A tyrosine, the only one in its stretch of the chain, sits on an exposed β-strand of the target, a DUF11 domain-containing protein from Gammaproteobacteria. A 92-residue minibinder was modelled alongside that strand. All structures and binding effects here were model predictions, not experimental findings.

Target sequence: MVESADPVNTGAALSYTLTVSNDGPQTANNMQVVDTLPSGVSFVGASGTDWSCNENSGTVTCELASLVVGAANPITITVMAPSTAGDITNQATVSSGTAESDTSNNSVSEVTTVNAVDKYNG

Starting binder sequence: EEEEEEEDEESRRIRIDLPARQLSPEMQIIIAIYLYLKRVEKKSKDKELKKLIKKLKELILKNPDNEEEAKKIFEELLELLYKNWDIIEKLP

The predicted pose of the binder on its target:
């Protein structure tokens, strides 16, 4: 059972799953996702079938030439949690180069609680 | 007045979601090894180490979302390390 609200341990690897879907009615072209990673995480990798992903200084940019109506293949971003406990916030924005009736970018934020690993537990 | 287009209002055609999850213990180990080897390779420029790191990255990018698949990927890691034991033995 995977819940987005579950906490993670300091220094542990975690993944964000970016799911993008096109509710239509038209195919979306020249899709771009820009994910701004939380400060304090360490980037490991980003990939998704058919997506072309790059990372630079904590910003992950993924591109997809077209998306028919339906869900795109997921993008997975893998990072190491910070060494300091606290909440971290990841932000992602998606845009399309196709003429849409609503050209504002869709955005999402995901807050993850990072808990310290108690030395006495291990 | 009834616009057929009320259901076709395009205010939100593209939806995005971004859940987070902590990775399985198997993947934690693979990633820890990958990061360690990257630090070593940054200094050494060893071509065989670069090849090993690339193969480790490929395992990480499989990104399993269930325990069974994660265990299979961990078995692939063990085979990879065994095949490259001569490189592993020389690491600091």
């Amino acid at each position: 059972m995977v819940e987005s609200a579950d906490p993670v341990n300091t220094g542990a690897a975690l993944s964000y799953t970016l799911t993008v879907s096109n509710d239509g009615p038209q195919t979306a072209n020249n899709m771009q996702v820009v994910d701004t990673l939380p400060s304090g995480v360490s980037f490991v990798g980003a990939s998704g079938t058919d997506w072309s992903c790059n990372e630079n200084s904590g910003t992950v940019t993924c591109e997809l030439a077209s998306l028919v109506v339906g869900a795109a293949n997921p993008i997975t971003i893998t990072v190491m949690a910070p060494s300091t406990a606290g909440d971290i916030t990841n932000q992602a924005t998606v845009s399309s180069g196709t003429a849409e009736s609503d050209t504002s970018n869709n955005s999402v934020s995901e807050v993850t609680t990072v808990n310290a690993v108690d030395k006495y537990n291990g | 007045e009834e616009e057929e287009e009320e259901e076709d209002e395009e205010s939100r055609r593209i939806r995005i979601d971004l859940p987070a999850r902590q990775l399985s213990p198997e993947m934690q180990i693979i990633i820890a090894i990958y990061l360690y080897l990257k630090r070593v390779e940054k200094k050494s420029k060893d071509k065989e180490l670069k090849k090993l790191i690339k193969k480790l990255k490929e395992l990480i990018l499989k990104n399993p979302d269930n325990e069974e698949e994660a265990k299979k990927i961990f078995e692939e890691l063990l085979e990879l390390l065994y095949k490259n034991w001569d490189i592993i033995e020389k690491l600091p």

In the starting model, the binder's strand paired with the target's backbone from Ala13 to Asp23, passing the target's Tyr16. Two binder helices lay against the neighbouring surface, around the target's Val44. A script chose the swaps, all in the binder, and applied each set to the best design so far.

The first design swapped arginine 15 to glutamine, isoleucine 16 to glutamate, aspartate 17 to glutamine and glutamine 22 to phenylalanine. Against the starting design, it was predicted to bind much more weakly. The model could not place it reliably, so its contacts were unknown. The binder's Ile16 had nestled among the target's Leu18, Val20, Ala92 and Val94, probably a poor home for a charge.

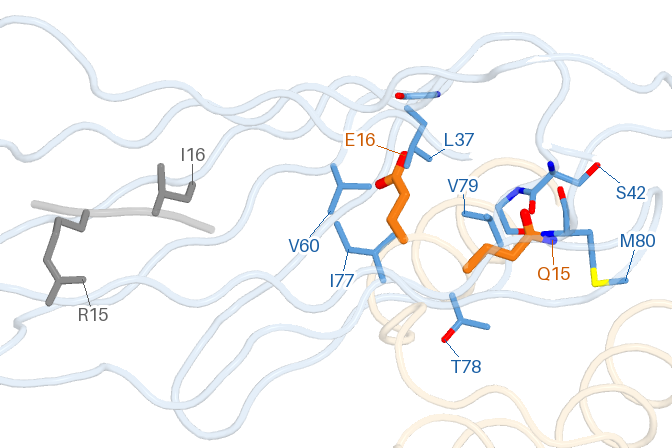
Isoleucine 16 to glutamate and arginine 15 to glutamine are overlaid on the earlier pose with target Phe43, Ile77 and Met80, old side chains in gray, new in orange and target residues in blue. The close-ups each come from a single predicted structure, whose polar contacts are dashed; only those that persist from model to model count as bonds in the text.

Swapping arginine 12 to lysine, arginine 21 to asparagine, tyrosine 34 to lysine and leucine 61 to valine appeared to impair predicted binding severely. Again no dependable pose emerged. The binder's Tyr34 and Leu61 had rested on the target's Val44 and Ala46, and its Arg12 had paired with the target's Asp102, but no single swap could be blamed.

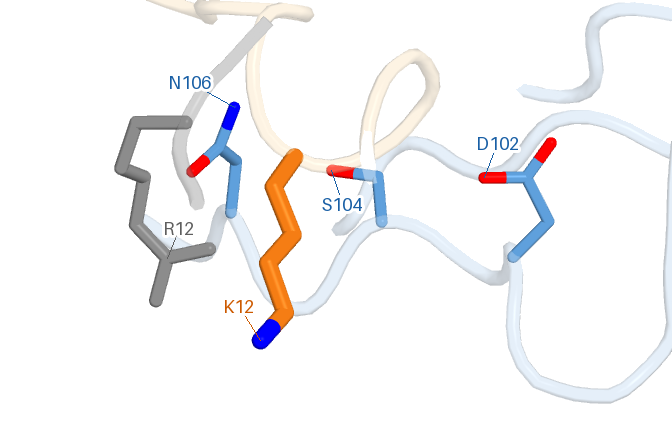
Arginine 12 to lysine is shown with target Asp102, Ser104 and Asn106.

Binding was next assessed for glutamine 28 to tyrosine, leucine 35 to isoleucine, lysine 57 to histidine and asparagine 63 to leucine; the variant was predicted to bind less strongly than the best design so far. The binder's Tyr28 and Ile35 reached the target's Met80, and its His57 hydrogen-bonded to the backbone of target Val44. Those gains may not have repaid the loss of position 28's hydrogen bond to target Ala13 and position 63's contact with target Thr76.

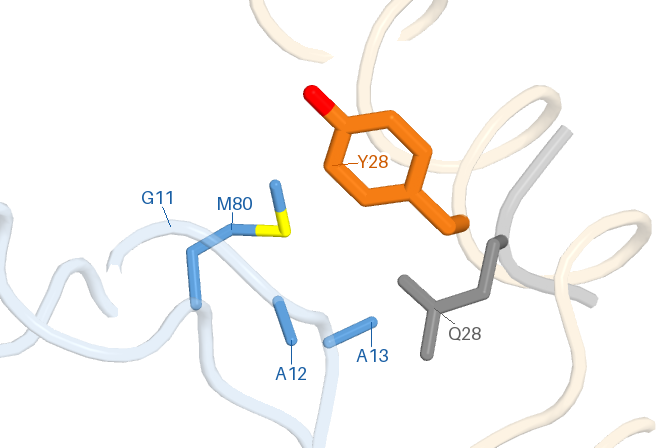
Glutamine 28 to tyrosine is shown with target Ala12, Ala13 and Met80.

With isoleucine 16 to tyrosine and leucine 23 to isoleucine, the modelled binding was weaker than in the best design so far. The tyrosine made hydrogen bonds to the target's backbone but left the target's Leu18, suggesting an awkward fit for a ring. The binder's Ile23, branched close to its main chain, lost the backbone pairing with target Ala13 and the contact with target Ser15.

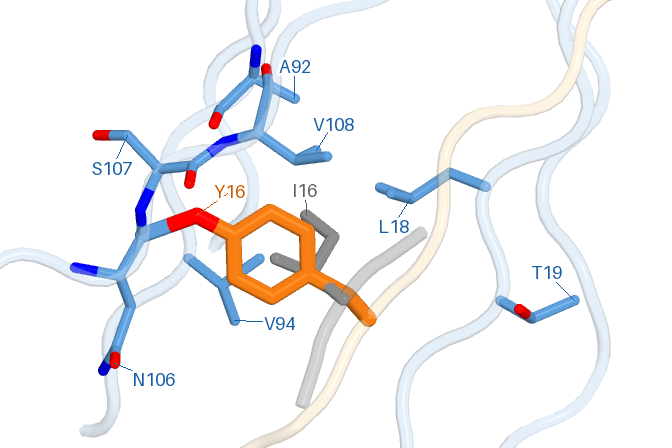
Isoleucine 16 to tyrosine is shown with target Leu18, Ala92, Val94 and Val108.

Glutamate 10 to histidine, arginine 15 to leucine, aspartate 17 to glutamate and leucine 35 to proline together appeared to reduce predicted binding. The binder's Leu15 and Glu17 kept their backbone pairing, but leucine could not replace arginine's salt bridge to the target's Asp23. Proline, which lacks a backbone NH, may also have strained the binder's first helix.

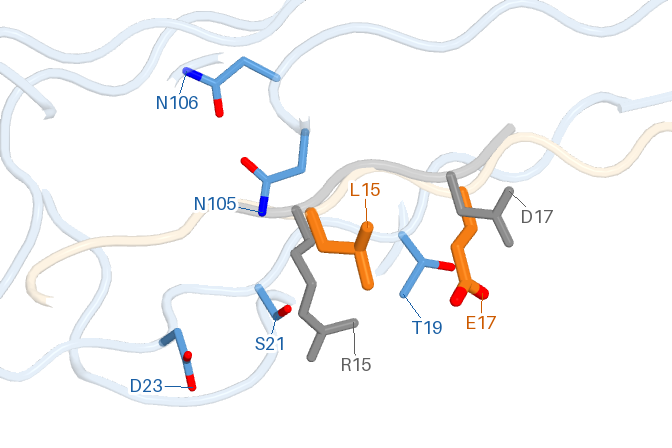
Arginine 15 to leucine and aspartate 17 to glutamate are shown with target Thr19, Ser21 and Asp23.

For the design with alanine 20 to aspartate and arginine 21 to glutamate, the computed binding was less strong than in the best design so far. The binder's Asp20 stayed against the target's Tyr16 and hydrogen-bonded to its Thr112, but sat close to its Glu110. Repulsion between the two acids was a plausible cost. The binder's Glu21 kept the backbone pairing with target Ser15.

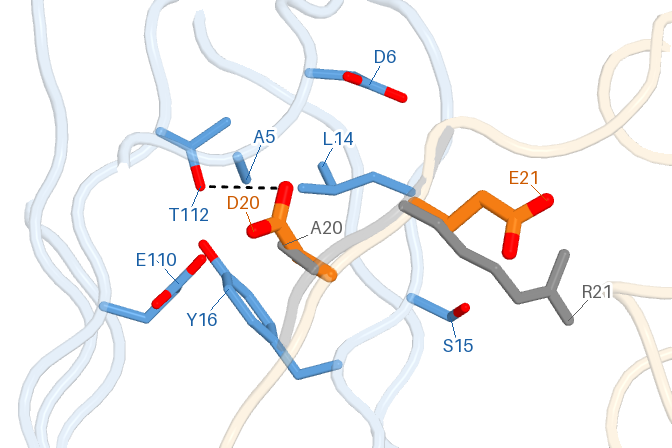
Alanine 20 to aspartate and arginine 21 to glutamate are shown with target Ser15, Tyr16, Glu110 and Thr112.

Set against the best design so far, the variant with isoleucine 16 to leucine and leucine 23 to histidine was expected to bind more weakly. The binder's Leu16 gained the target's Thr93 while leaving neighbours including the target's Leu18 and Val20. Its His23 kept the old contacts and added a hydrogen bond to target Ser15. The contacts did not reveal which swap was responsible.

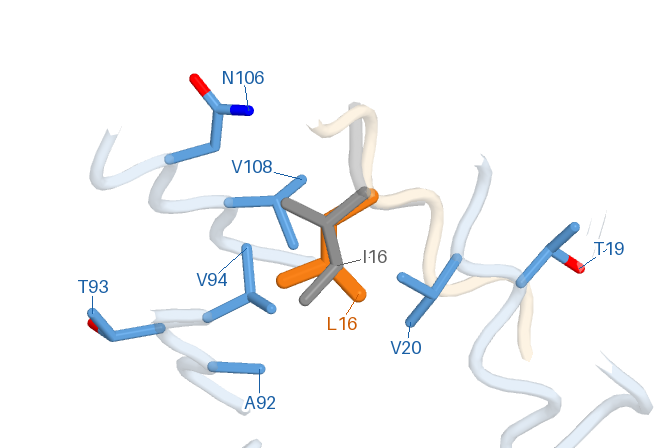
Isoleucine 16 to leucine is shown with target Ala92, Thr93, Val94 and Val108.

Swapping arginine 15 to histidine and leucine 61 to phenylalanine appeared to impair binding in the model. Histidine, shorter and mostly uncharged, gave up the salt bridge to the target's Asp23, which may have mattered. The phenylalanine shifted from the target's Ala46 toward its Val44, Gly45 and Thr78.

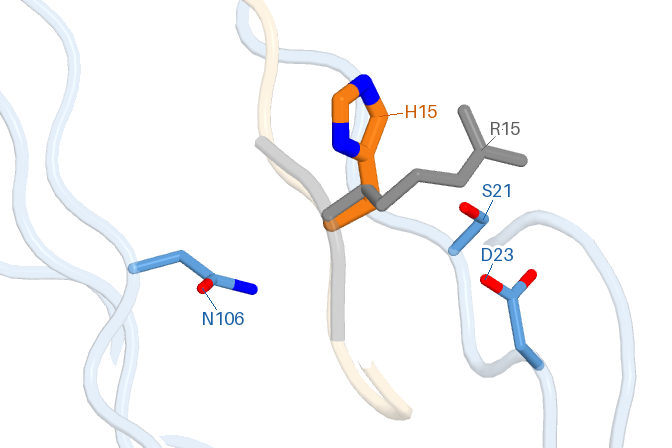
Arginine 15 to histidine is shown with target Ser21, Asp23 and Asn106.

Assessed together, aspartate 17 to phenylalanine, leucine 18 to arginine, glutamine 22 to asparagine and leucine 23 to phenylalanine gave far weaker predicted binding than the best design so far. The pose moved, and backbone pairing with the target's Thr19 and Ala13 disappeared. The binder's Leu18 had lain among the target's Tyr16, Leu18 and Val108, whereas arginine hardly reached the target. A charge probably suited that largely nonpolar patch poorly.

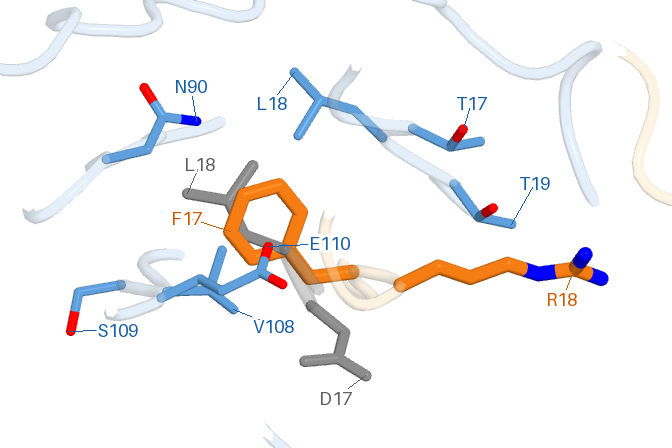
Leucine 18 to arginine and aspartate 17 to phenylalanine are shown with target Thr17, Leu18 and Glu110, the old binder overlaid on the new pose.

The variant with proline 19 to valine and glutamine 22 to threonine was predicted to bind about the same as the best design so far, and was not kept. Valine preserved the backbone pairing with the target's Thr17. Threonine only grazed the target's Val8, and the binder's Leu23 lost its pairing with target Ala13, so this end of the interface seemed to tolerate some loosening.

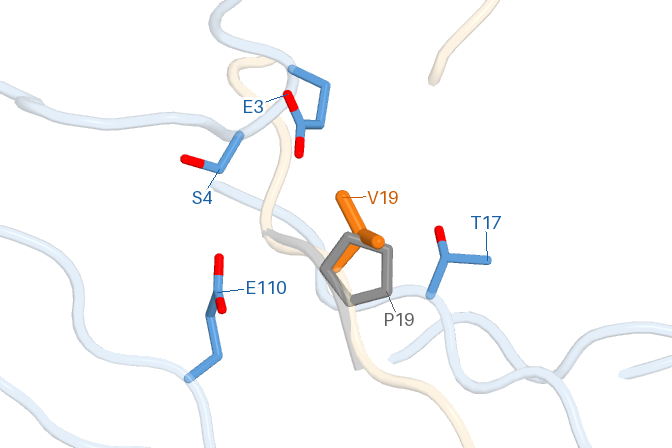
Proline 19 to valine is shown with target Ser4, Thr17 and Glu110.

Glutamate 7 to alanine with isoleucine 16 to leucine appeared to improve predicted binding, and both swaps were carried forward. Position 7 had no lasting target contact before or after. This time the binder's Leu16 held on to the target's Leu18 as well as Ala92, Thr93, Val94 and Val108. A better nonpolar fit was possible, as was a benefit from one less negative charge near an acidic target. Leucine had also featured in a weaker design, so it could not take sole credit.

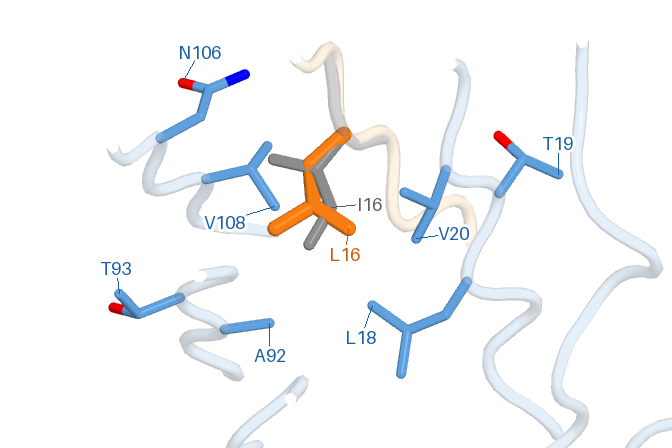
Isoleucine 16 to leucine is shown with target Leu18, Ala92, Thr93 and Val108.

Binding was then assessed for glutamate 10 to isoleucine, arginine 13 to asparagine, arginine 15 to threonine and leucine 23 to isoleucine; the variant was expected to bind much less strongly than the new best design. The strand slipped by two residues: binder position 13 paired with the target's Ser21 instead of Asp23, and position 15 with its Thr19 instead of Ser21. The binder's Leu16 lost the target's Val94, so the slip probably displaced the nonpolar anchors too.

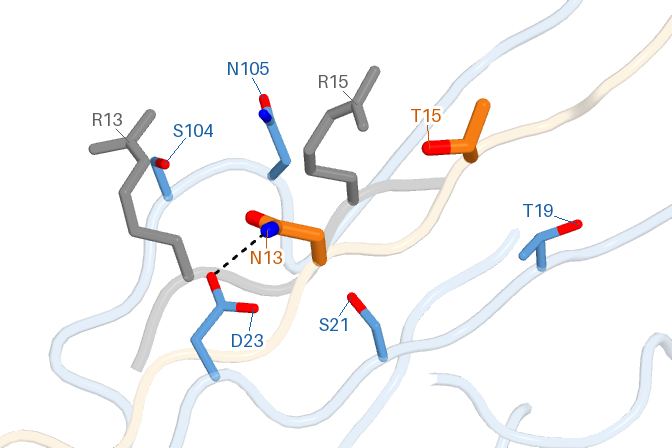
Arginine 13 to asparagine and arginine 15 to threonine are shown with target Thr19, Ser21 and Asp23, the old binder overlaid on the new pose.

Compared with the best design so far, arginine 12 to glutamine, arginine 13 to isoleucine, alanine 20 to glutamate and glutamine 22 to methionine gave much weaker modelled binding. The binder's Glu20 reached the target's Leu14 and Thr112 but, like aspartate before it, crowded the target's Glu110. Removing two arginines probably worsened the charge mismatch, and methionine lost the hydrogen bond to the backbone of target Asn9.

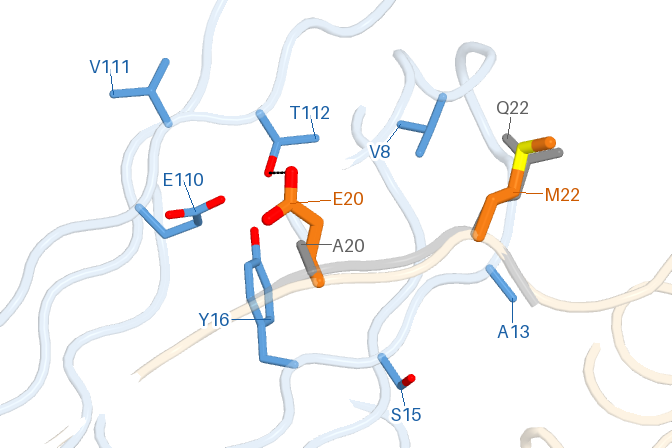
Alanine 20 to glutamate and glutamine 22 to methionine are shown with target Val8, Tyr16, Glu110 and Thr112.

Swapping arginine 15 to phenylalanine, leucine 16 to tryptophan, aspartate 17 to glycine and glutamine 22 to methionine appeared to weaken predicted binding. Binder positions 15 to 17 now merely brushed the target, and their backbone pairing with its Ser21 and Thr19 was gone. Tryptophan may have been too large for the leucine's pocket, and flexible glycine may have loosened the strand.

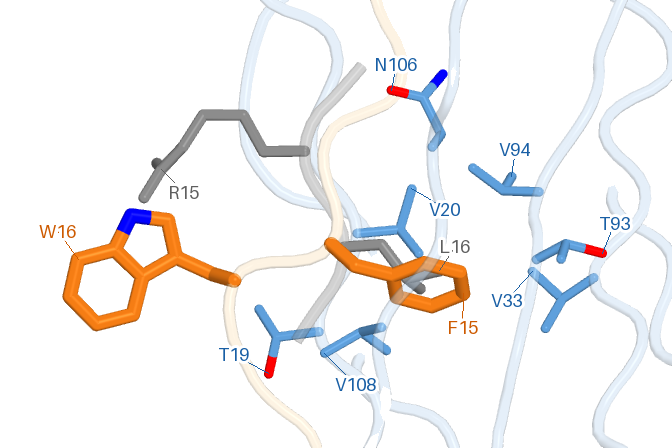
Leucine 16 to tryptophan and arginine 15 to phenylalanine are shown with target Thr19, Val20 and Val94, the old binder overlaid on the new pose.

For leucine 23 to arginine with glutamine 28 to histidine, the computed binding was less strong than in the best design so far. The arginine added hydrogen bonds to the target's Ser15 and Thr78. The histidine kept its backbone hydrogen bond to target Ala13 but no longer lay against that residue. These modest changes did not clearly explain the decline.

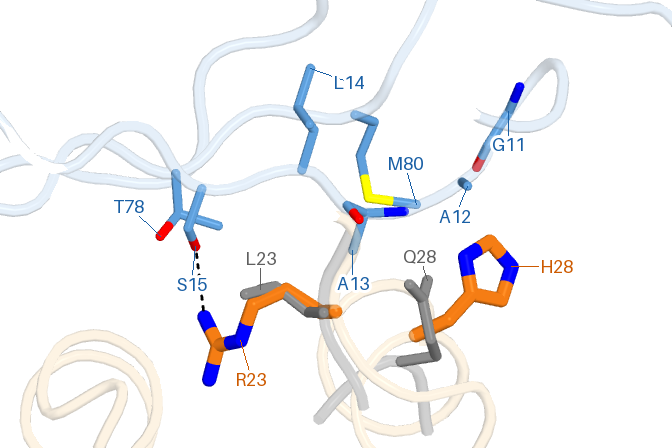
Leucine 23 to arginine and glutamine 28 to histidine are shown with target Ala13, Ser15 and Thr78.

The variant with glutamate 1 to valine and glutamine 22 to arginine was predicted to bind more weakly than the best design so far. Valine removed an acid from near the target's Asp23, which should have helped. The arginine, however, left the target's Ala12 and hydrogen-bonded to the backbone of its Pro7 instead of Asn9. Threonine had shed similar contacts without an overall penalty, so the cause remained unclear.

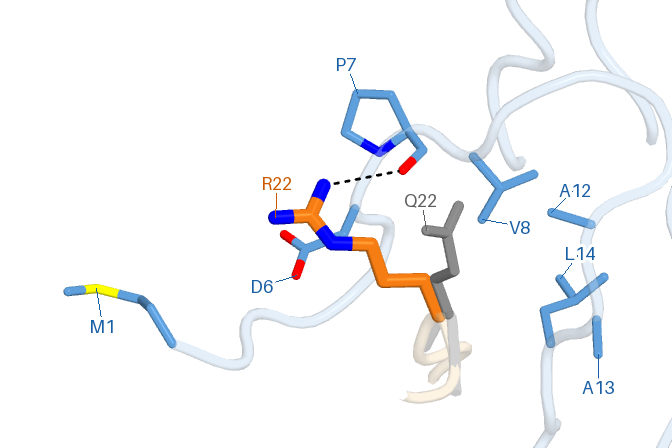
Glutamine 22 to arginine is shown with target Pro7, Val8 and Ala12.

Arginine 12 to serine with leucine 16 to phenylalanine appeared to impair modelled binding. Serine hydrogen-bonded to the backbone of the target's Gln26, but the bond to its Ser104 was lost. Phenylalanine reached the target's Val20 while leaving its Leu18, as tyrosine had, again suggesting that the pocket did not suit rings.

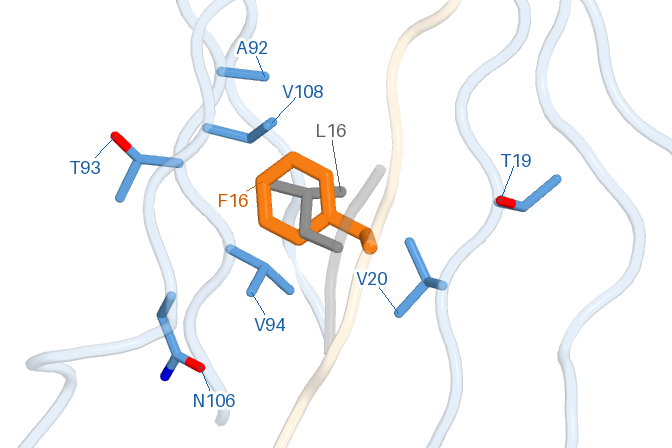
Leucine 16 to phenylalanine is shown with target Val20, Ala92, Val94 and Val108.

Binding was assessed for arginine 13 to glycine, proline 19 to threonine, alanine 20 to arginine and leucine 61 to methionine; the variant was predicted to bind more strongly than the best design so far, and all four swaps were kept. Alanine had touched only the target's Tyr16 and Glu110. The arginine also stretched along the target's Leu14, hydrogen-bonded to its Thr112 and formed salt bridges with its Asp6 and Glu110. This was the likeliest source of the gain, though it was never isolated. The binder's Gly13 and Thr19 preserved their backbone pairing, and its Met61 stayed on the target's Gly45 and Ala46.

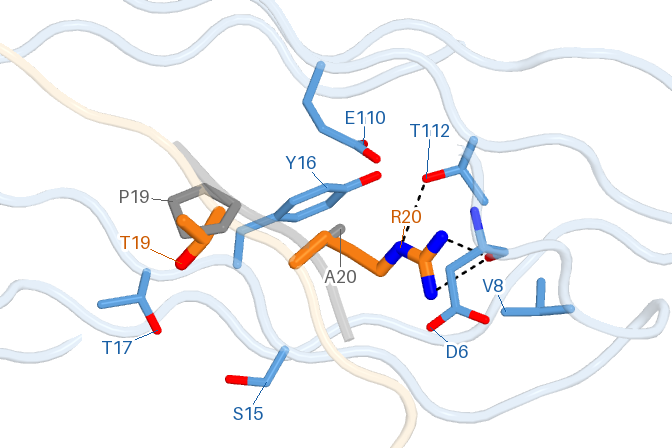
Alanine 20 to arginine and proline 19 to threonine are shown with target Asp6, Tyr16, Thr17 and Glu110.

Against that design, the variant with arginine 12 to lysine, threonine 19 to aspartate, arginine 20 to glutamine and alanine 32 to valine was expected to bind more weakly. The binder's Gln20 still met the target's Leu14, Tyr16 and Thr112 but lost the salt bridges, while its Asp19 brought a negative charge near the target's Glu110. Valine's closer contact with target Met80 apparently did not compensate.

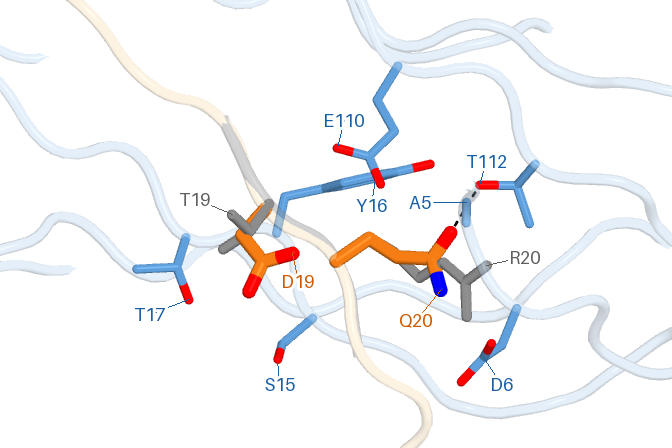
Arginine 20 to glutamine and threonine 19 to aspartate are shown with target Asp6, Tyr16 and Glu110.

The best design overall therefore carried glutamate 7 to alanine, arginine 13 to glycine, isoleucine 16 to leucine, proline 19 to threonine, alanine 20 to arginine and leucine 61 to methionine. It was predicted to bind far better than the start, with a confidently modelled interface.

Final binder sequence: EEEEEEADEESRGIRLDLTRRQLSPEMQIIIAIYLYLKRVEKKSKDKELKKLIKKLKELIMKNPDNEEEAKKIFEELLELLYKNWDIIEKLP

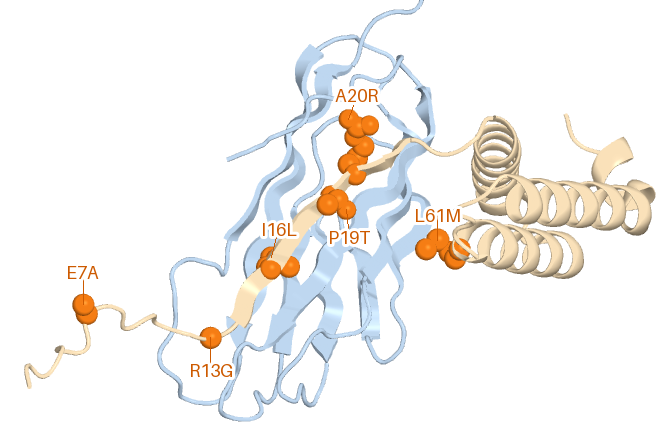
The final complex is shown with the target in pale blue, the binder in pale orange and side chains that differ from the start as orange spheres.

Taken together, the predictions favored a binder strand held in register along the target's Ala13 to Asp23, paired through the odd-numbered binder positions from 13 to 23. Between those, they favored aliphatic anchors: the binder's Ile14 against target Met31 and Val94, leucine or isoleucine at position 16 against target Ala92, Val94 and Val108, and the binder's Leu18 beside target Tyr16. They also favored arginine at binder position 20, between target Asp6 and Glu110, and at position 15, facing target Asp23. The binder's Leu23 and Gln28 covered target Ala13, and mostly nonpolar helix side chains met target Val44, Ala46 and Met80.

The designs predicted to be weaker suggested what to avoid, although their swaps always came in groups: aromatic rings at binder position 16, charges at 16 or 18, acids at 19 or 20, and replacements for the binder's Arg15 or Leu23.